Changing a nanobody against 3-oxoacyl-ACP synthase: problems and solutions

The target is 3-oxoacyl-ACP synthase from Bacillus; the chain shown may be only one domain of it.

Target sequence: MIQEQTKIPRPILTQDAKERIENKLLISYLGEEEVLLTYYKDGYLYKNYITVADINPLNKTITCTDVVFHNQRMFKFGDVVEVE

Starting nanobody, numbered sequentially along the chain: QVQLQESGGGLVEAGGSLRLSCLGSGLSISTYVLGWFRQAPGKEREFVASIASSDSYPNYADSVKGRFTISRDNAKNTVYLQMSSLKPEDTAVYYCAGVDTDGQKVWGQGTQVTVSS

The two are predicted to dock like this:
């Protein structure tokens, strides 16, 4: 089966979705709970299981630890599309 | 400096109700996401409920959905957890928690809830 990979525009989130995402990121940070992070990069959506290790409100970023590889990655709030 | 203080815990029979309060001081709670966590003896701390900065979008752990309600009263700088249909497995120390404007975690000291059968 040929896997179709078509670029998409950056998703526009409702205010409800933004507040839900903020809530779940803070729960992960406060509770050290694993979440499935969906983020947008260069036309595609990606998903990773992570824990939130730090929140920087000034820079509007989060630092996450990947659950599988244990490396840290930084994400902008504006690139986060969903948290499960 | 933000400080959180829980109250309202106690002993209650199964099926009963309690209302927990979380009083904020040092900063208004209207600008922070606040939540409740609980820890039973010998278990890891678990998420119970949270409420977004706008109080429009509460979130609940599956184990408490339909039984617990989180709300806030910004005039009193207080977040509430209304607990109903309590079960022995709800027995735990309940903690109020949030994140300040510097990104730092803020935790209360906890209030004990004990549900007897």
């Amino acid at each position: 089966m040929i896997q179709e990979q078509t670029k998409i525009p950056r998703p526009i989130l409702t205010q409800d979705a933004k507040e839900r995402i903020e809530n779940k990121l803070l729960i992960s940070y406060l509770g050290e709970e694993e979440v499935l992070l969906t983020y947008y990069k260069d036309g595609y959506l990606y998903k990773n299981y992570i824990t939130v290790a730090d929140i920087n409100p000034l820079n509007k970023t989060i630092t996450c630890t990947d659950v599988v590889f244990h490396n840290q990655r930084m994400f902008k709030f504006g690139d986060v599309v969903e948290v499960e | 400096q933000v400080q959180l203080q829980e109250s309202g815990g106690g002993l209650v029979e199964a099926g009963g109700s309690l209302r927990l309060s979380c009083l904020g001081s040092g900063l208004s709670i209207s600008t922070y996401v606040l939540g409740w966590f609980r820890q039973a003896p010998g278990k890891e701390r678990e998420f119970v409920a949270s409420i977004a900065s706008s109080d429009s979008y509460p979130n609940y752990a599956d184990s408490v959905k339909g039984r617990f309600t989180i709300s806030r009263d910004n005039a009193k700088n207080t977040v509430y957890l209304q607990m109903s249909s309590l079960k022995p497995e709800d027995t735990a120390v309940y903690y109020c928690a949030g994140v300040d404007t510097d990104g730092q975690k803020v935790w209360g000291q906890g209030t004990q809830v004990t549900v007897s059968s």

Everything below, structures and effects on binding alike, comes from computer modelling; the effects are plausible but have not been tested in the laboratory.

1. Problem: The first incumbent is the starting nanobody, and the candidate carries S53F/V99N. Binder Ser53, in the CDR2 loop, only grazes Glu22 of the target. Binder Val99, in the CDR3 loop, rests against target Leu26, Tyr29 and Leu30. What happens when the first becomes a large aromatic and the second a polar amide?

Solution: Predicted affinity is far lower, and the incumbent stays. The model does not settle on a reliable placement for the candidate, so no new contacts can be read. Asn99 probably suits the greasy surface of Leu26 and Leu30 poorly, but the two changes come together and neither can be blamed alone.

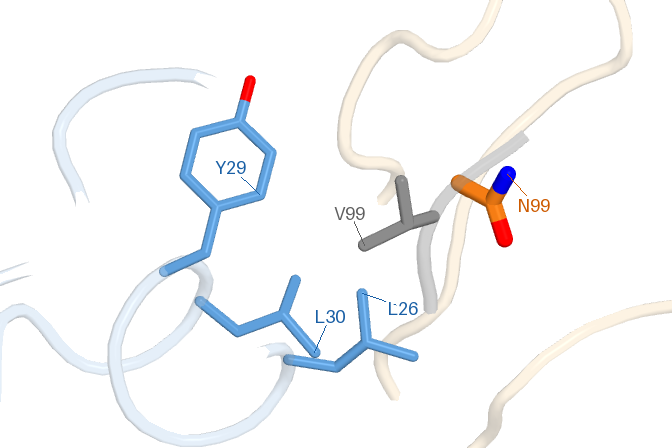
V99N laid onto the earlier design's pose, with the old side chain in gray, the new one in orange and the target's Leu26, Tyr29 and Leu30 in blue. These views use one predicted model apiece and draw its polar contacts as dashes; the discussion ignores those that don't recur across predictions.

2. Problem: The next candidate makes a single change to the starting nanobody, S56N. Binder Ser56 is in CDR2, where it makes slight contact with target Glu19. Does a longer, still uncharged polar side chain alter binding?

Solution: Hardly at all: the modelled interaction is about as strong as before, and the incumbent is kept. Asn56 has no lasting contact with the target. Since Ser56 contributes little to begin with, there is probably little to lose here.

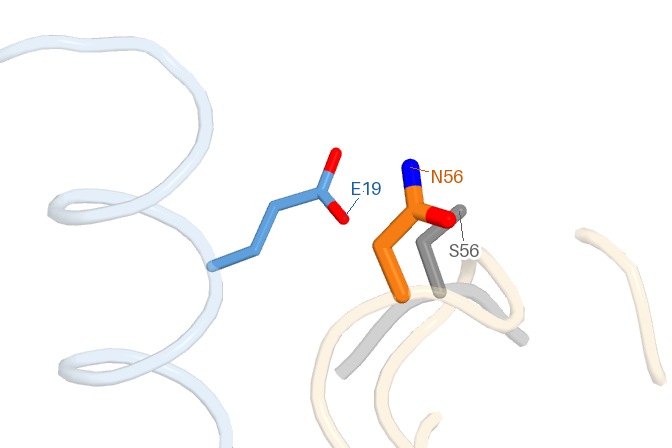
S56N beside the target's Glu19.

3. Problem: Still starting from the original nanobody, a candidate combines S50D/A97T/G98A. In CDR2, binder Ser50 hydrogen-bonds to target Asn23 and sits against Ile27. In CDR3, binder Ala97 packs against target Leu30, which neighbouring Gly98 just reaches. How does the interface take a new negative charge and two slightly larger CDR3 residues?

Solution: The change is predicted to impair binding severely, so the incumbent remains. The modelled complex is too uncertain to show what the new residues touch. A charged Asp50 next to target Ile27 is a likely source of trouble, though the result cannot be divided among the three changes.

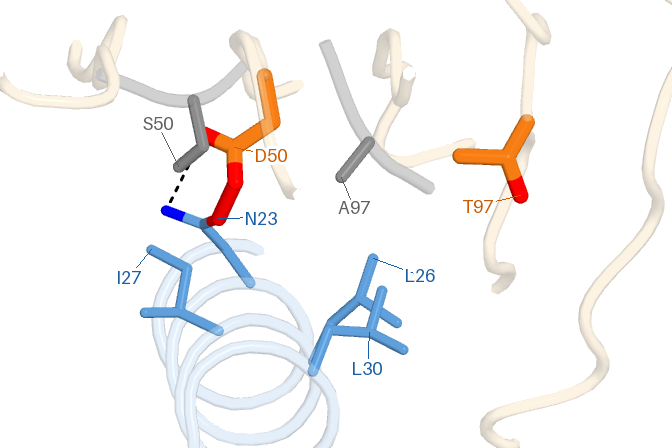
S50D and A97T near the target's Asn23, Leu26, Ile27 and Leu30.

4. Problem: The starting nanobody now receives G103L alone. Binder Gly103, in CDR3, has no side chain to offer; its backbone makes a hydrogen bond to target Tyr29. What does a bulky nonpolar side chain do in its place?

Solution: The modelled interaction gets stronger, and this candidate becomes the incumbent. Leu103 packs against target Tyr29, Ile55 and Pro57, in place of the backbone hydrogen bond. Elsewhere, binder Val33 now packs on target Ile27, and binder Phe47 gains contact with target Glu33. The likely reason is that leucine covers a nonpolar patch that glycine leaves exposed.

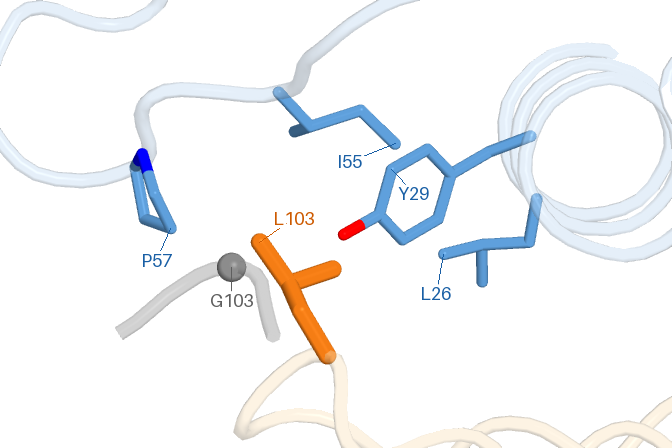
G103L near the target's Leu26, Tyr29, Ile55 and Pro57.

5. Problem: With Leu103 in place, the next candidate adds V33P/Y57I. Binder Val33, in CDR1, packs on target Ile27. Binder Tyr57, in CDR2, hydrogen-bonds to target Asp16 and lies against both Asp16 and Glu19. Can proline and isoleucine take over these jobs?

Solution: Predicted affinity drops sharply, and the Leu103 design remains the incumbent. No dependable pose emerges from which to read new contacts. Isoleucine has no hydroxyl with which to replace tyrosine's hydrogen bond, which may be part of the loss, but the contribution of Pro33 cannot be separated out.

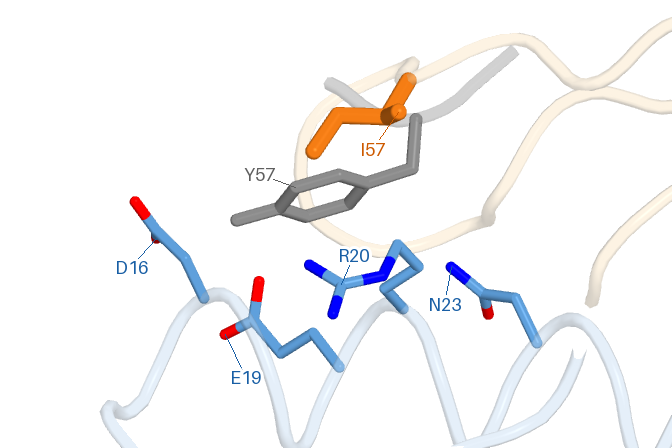
Y57I laid onto the earlier design's pose, near the target's Asp16, Glu19, Arg20 and Asn23.

6. Problem: Another candidate built on the Leu103 design carries Y57K/V99M. Binder Tyr57 still bonds to target Asp16 and packs on Asp16 and Glu19, while binder Val99 still packs on target Leu26, Tyr29 and Leu30. Lysine brings a positive charge towards two acidic residues, and methionine stays nonpolar. Is that a good exchange?

Solution: It is predicted to impair binding by a wide margin, and the incumbent is unchanged. The model gives no trustworthy view of Lys57 or Met99. Opposite charge alone evidently does not rescue this pair of changes; the loss of tyrosine's aromatic ring may matter, but that remains a guess while Met99 is also present.

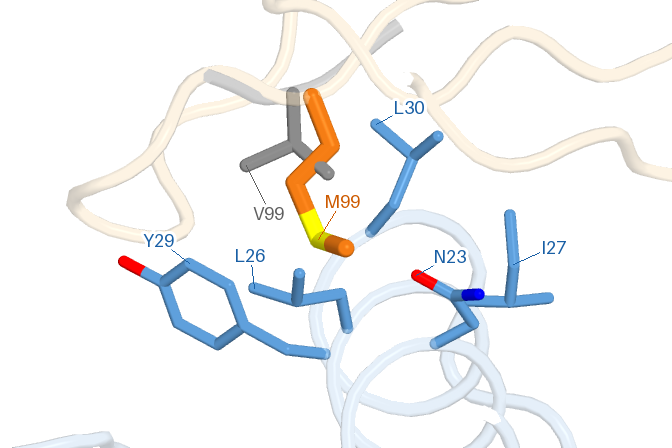
V99M laid onto the earlier design's pose, near the target's Asn23, Leu26, Ile27, Tyr29 and Leu30.

7. Problem: Now a single change, K105F, is made to the Leu103 design. Binder Lys105, in CDR3, uses its side chain to hydrogen-bond to the backbone of target Tyr29, and it also packs on Tyr29 and Leu30. Would an aromatic side chain do better among these neighbours?

Solution: No; the modelled interaction becomes far weaker, and the incumbent holds its place. The candidate's pose is too uncertain to reveal any contacts of Phe105. Phenylalanine can pack but cannot make a side-chain hydrogen bond, which is a plausible reason for the loss.

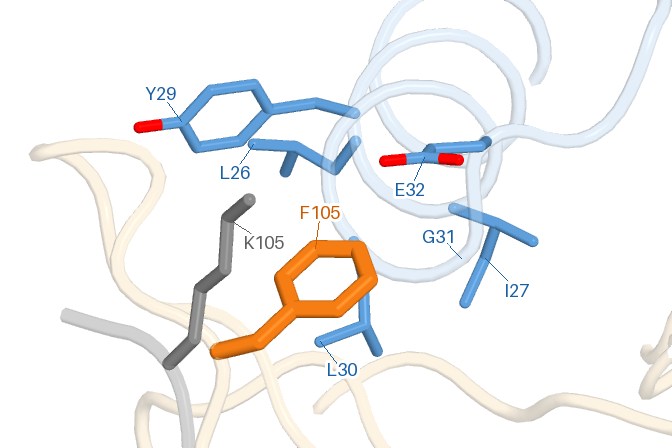
K105F laid onto the earlier design's pose, near the target's Leu26, Ile27, Tyr29, Leu30, Gly31 and Glu32.

8. Problem: The Leu103 design next receives A52S/D102F. Binder Ala52, in CDR2, lightly touches target Asn23. Binder Asp102, in CDR3, has no lasting contact with the target. What follows from a small hydroxyl at one site and an aromatic in place of a charge at the other?

Solution: This candidate is predicted to improve binding and becomes the incumbent. Ser52 makes only light contact with target Arg20 and Asn23, and Phe102 still has no steady target contact. Nearby, binder Asp55 forms a salt bridge with target Arg20 but also lies close to the like charge of Glu19, while binder Tyr57 gives up its contacts with Asp16 and Glu19. This mixture of gains and losses does not clearly explain the improvement, nor does it show which change matters.

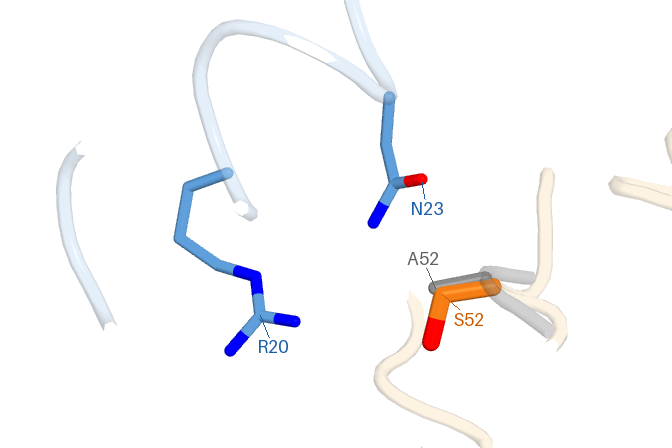
A52S near the target's Arg20 and Asn23.

9. Problem: The updated incumbent is changed by S54Y/V99T. Binder Ser54, in CDR2, brushes target Glu19, and binder Val99 packs on target Leu26, Tyr29 and Leu30. Threonine is close to valine in size but carries a hydroxyl. Does the interface accept it, along with a large tyrosine at position 54?

Solution: Predicted affinity is much lower, so the candidate is dropped. Its contacts cannot be read with any confidence. Placing a more polar side chain against the target's leucines may be costly, as it may be with asparagine at the same position, but Tyr54 could equally be responsible.

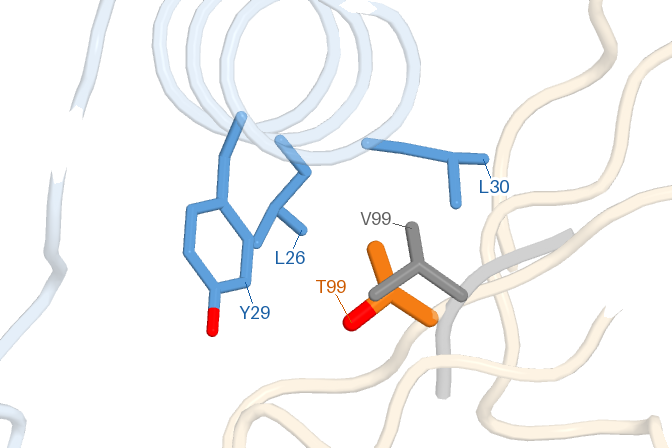
V99T near the target's Leu26, Tyr29 and Leu30.

10. Problem: The same incumbent is given D55G/V99I/D100T. Binder Asp55, in CDR2, forms a salt bridge with target Arg20 while sitting near the like charge of Glu19. Binder Val99 packs on target Leu26, Tyr29 and Leu30, and binder Asp100, in CDR3, has no steady target contact. What is the combined effect?

Solution: The modelled interaction weakens greatly, and the incumbent survives. Again the model offers no firm placement. Gly55 cannot form the salt bridge to target Arg20, a possible factor, but the trial does not show how much each change contributes.

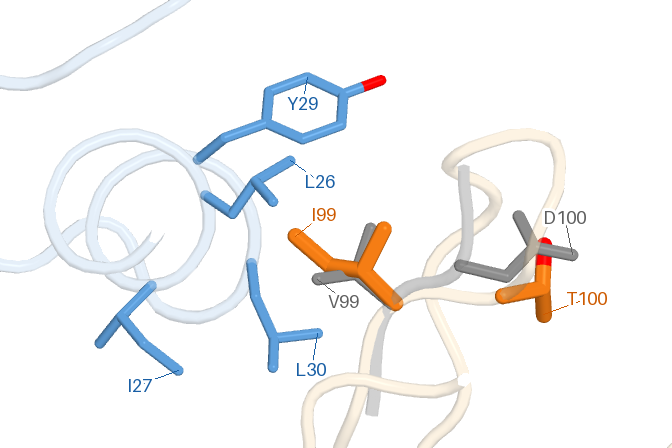
V99I and D100T laid onto the earlier design's pose, near the target's Leu26, Ile27, Tyr29 and Leu30.

11. Problem: V33G is tried alone on the incumbent. Binder Val33 in CDR1 packs on target Ile27. How much depends on that modest side chain?

Solution: A great deal, by this prediction: binding is strongly impaired, and the incumbent stays. Gly33 merely skims target Leu26. Binder Asp55 loses its salt bridge with target Arg20, Val99 its packing on Leu30, and Leu103 its packing on Tyr29. Some contacts appear instead, including hydrogen bonds from binder Ser50 to target Asn23 and from binder Ser54 to target Glu19. Glycine has no side chain to fill valine's place, which probably unsettles the packing around it.

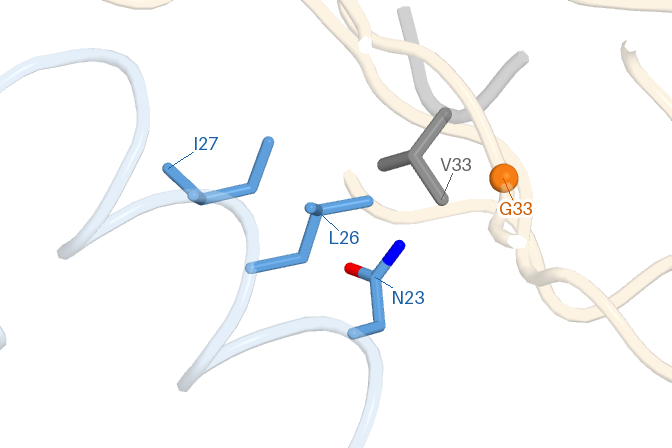
V33G near the target's Asn23, Leu26 and Ile27.

12. Problem: Another single change to the incumbent is G98W. Binder Gly98, in CDR3, makes faint contact with target Leu30. Does a large aromatic gain more from this nonpolar neighbour?

Solution: The candidate is predicted to bind far less well, and it is not carried forward. Trp98 still makes only faint contact with Leu30. Binder Val33 gains packing on target Leu26, and the backbone of binder Leu103 gains a hydrogen bond to Tyr29, but binder Asp55 loses its salt bridge with Arg20 and binder Val99 its packing on Leu26. Tryptophan is probably too big for a spot occupied by the smallest residue.

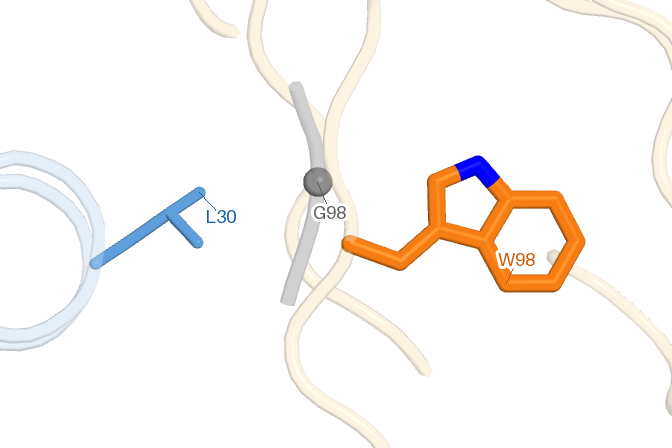
G98W near the target's Leu30.

13. Problem: V33I/N59W comes next, on the same incumbent. Binder Val33 packs on target Ile27, and binder Asn59, in CDR2, slightly touches target Lys24. Both replacements are larger and can cover more surface. Does greater coverage mean tighter binding?

Solution: Not in this case: predicted affinity is lower, though the fall is less severe than with V33G, and the incumbent stands. Ile33 packs on target Asn23, Leu26 and Ile27, while Trp59 packs on Lys24 and Ile27. The contacts increase, so they do not explain the loss.

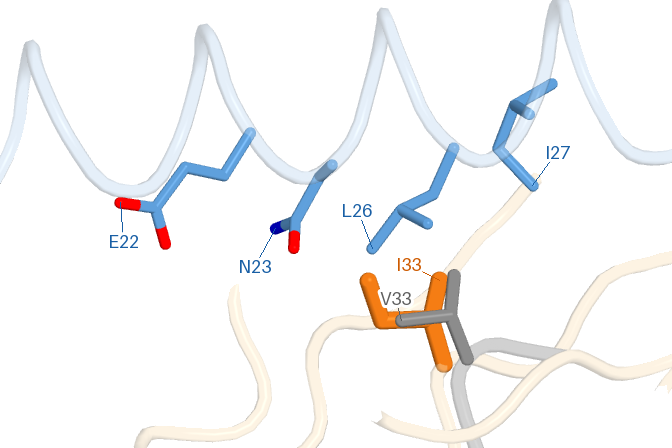
V33I near the target's Glu22, Asn23, Leu26 and Ile27.

14. Problem: Two CDR2 changes, S50N/S52W, are made to the incumbent. Binder Ser50 packs on target Ile27, and binder Ser52 lightly touches target Arg20 and Asn23. Can this part of the loop hold a longer amide and a bulky aromatic?

Solution: The model suggests not: the interaction is predicted to be far weaker, and the incumbent is retained. Where the new side chains lie is not resolved. Both are much larger than serine, so crowding is a reasonable suspicion, shared between the two.

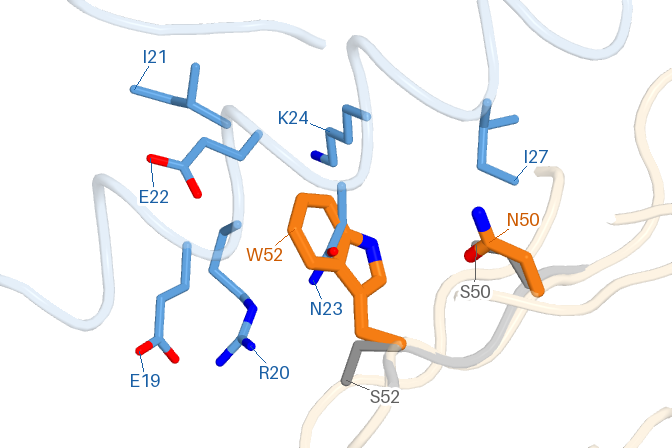
S52W and S50N laid onto the earlier design's pose, near the target's Glu19, Arg20, Ile21, Glu22, Asn23, Lys24 and Ile27.

15. Problem: A further candidate from the same incumbent has S52D/Y57F/G98F. Binder Ser52 lightly touches target Arg20 and Asn23, binder Tyr57 packs on Arg20, and binder Gly98 barely reaches Leu30. Aspartate could attract arginine, and phenylalanine keeps tyrosine's ring without its hydroxyl. Do these features pay off?

Solution: Predicted affinity falls heavily, and the incumbent is kept. There is no reliable pose in which to check whether Asp52 meets Arg20. Bulk at position 98 is a likely contributor, since tryptophan alone is also predicted to be harmful there, but the other two changes remain untested by themselves.

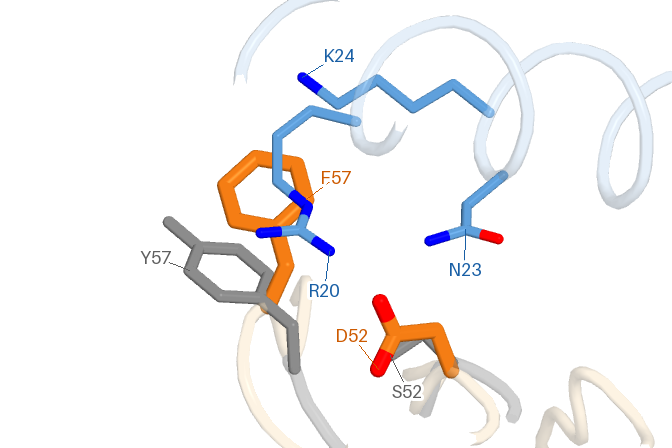
S52D and Y57F laid onto the earlier design's pose, near the target's Arg20, Asn23 and Lys24.

16. Problem: The incumbent now takes S28T/S53R/V99I. Binder Ser28, in CDR1, and Ser53, in CDR2, have no steady target contact. Binder Val99 packs on target Leu26, Tyr29 and Leu30. What do a small addition, a positive charge and a slightly larger nonpolar side chain achieve together?

Solution: The trio is predicted to improve binding, and the candidate replaces the incumbent. Thr28 still has no steady target contact, Arg53 just touches Leu26, and Ile99 keeps its packing on Leu26 and Tyr29 but not on Leu30. Binder Tyr57 regains its hydrogen bond and packing with target Asp16, while binder Asp55 loses its salt bridge with Arg20 and Leu103 its packing on Tyr29. The renewed Tyr57 contact may help, but the credit cannot be assigned to any one change.

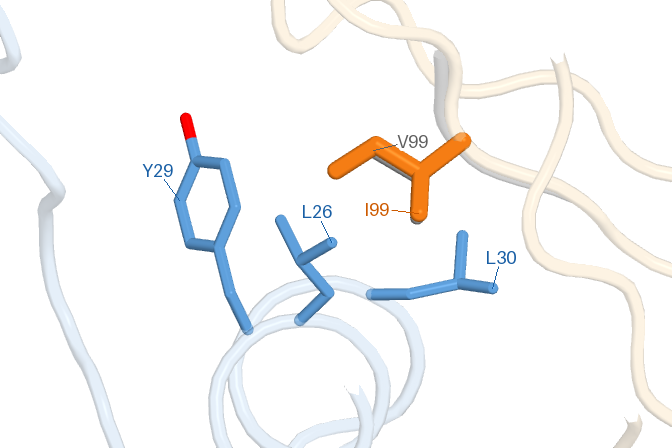
V99I near the target's Leu26, Tyr29 and Leu30.

The last candidate to become the incumbent is also the best overall, with G103L, A52S/D102F and S28T/S53R/V99I all in place. Its predicted affinity is far higher than that of the starting nanobody, and its modelled interface is held with moderate confidence.

Final nanobody: QVQLQESGGGLVEAGGSLRLSCLGSGLTISTYVLGWFRQAPGKEREFVASISRSDSYPNYADSVKGRFTISRDNAKNTVYLQMSSLKPEDTAVYYCAGIDTFLQKVWGQGTQVTVSS

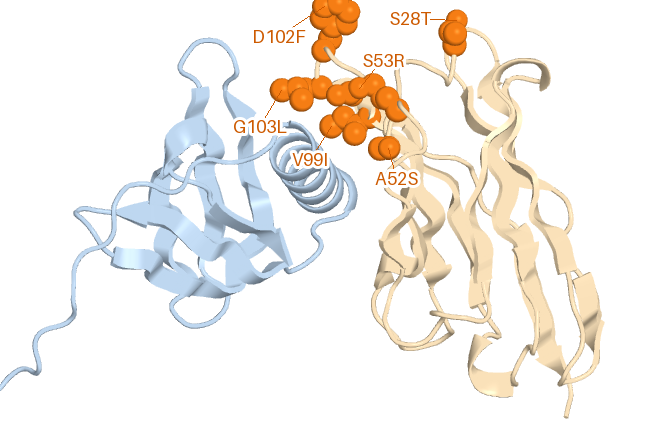
The whole final complex, with the target in pale blue, the binder in pale orange and the side chains that differ from the start as orange spheres.

What this target wants from a binder, as far as the predictions go, is a nonpolar centre with well-placed polar contacts around it. The centre is formed by target Leu26, Ile27, Tyr29 and Leu30, and extends to Ile55 and Pro57. The clearest lesson is at binder position 103, where leucine alone improves on glycine by covering Ile55 and Pro57. Position 33 favors a compact nonpolar side chain: valine serves well, glycine alone is strongly disfavored, and isoleucine and proline appear only in losing combinations. Position 99 also seems to want a nonpolar residue, either valine or isoleucine. Isoleucine appears in one losing and one winning combination, so its own effect is unknown, while asparagine, threonine and methionine appear only in losing ones.

Around this centre, position 105 favors lysine, which both packs and hydrogen-bonds to the backbone of target Tyr29; phenylalanine alone is a poor substitute. Tyrosine at position 57 can reach target Asp16, Glu19 and Arg20, and combinations replacing it with isoleucine, lysine or phenylalanine all fare badly, though none tests it alone. Small serines at positions 50 and 52 look safer than the larger or charged residues tried there, with the same reservation. Position 56 appears tolerant of a change from serine to asparagine.

The predictions advise against bulk at position 98, where tryptophan alone is harmful and the combinations with alanine or phenylalanine also lose. They also caution against counting contacts as proof of strength, since the V33I/N59W candidate touches more of the target and is still expected to bind less well.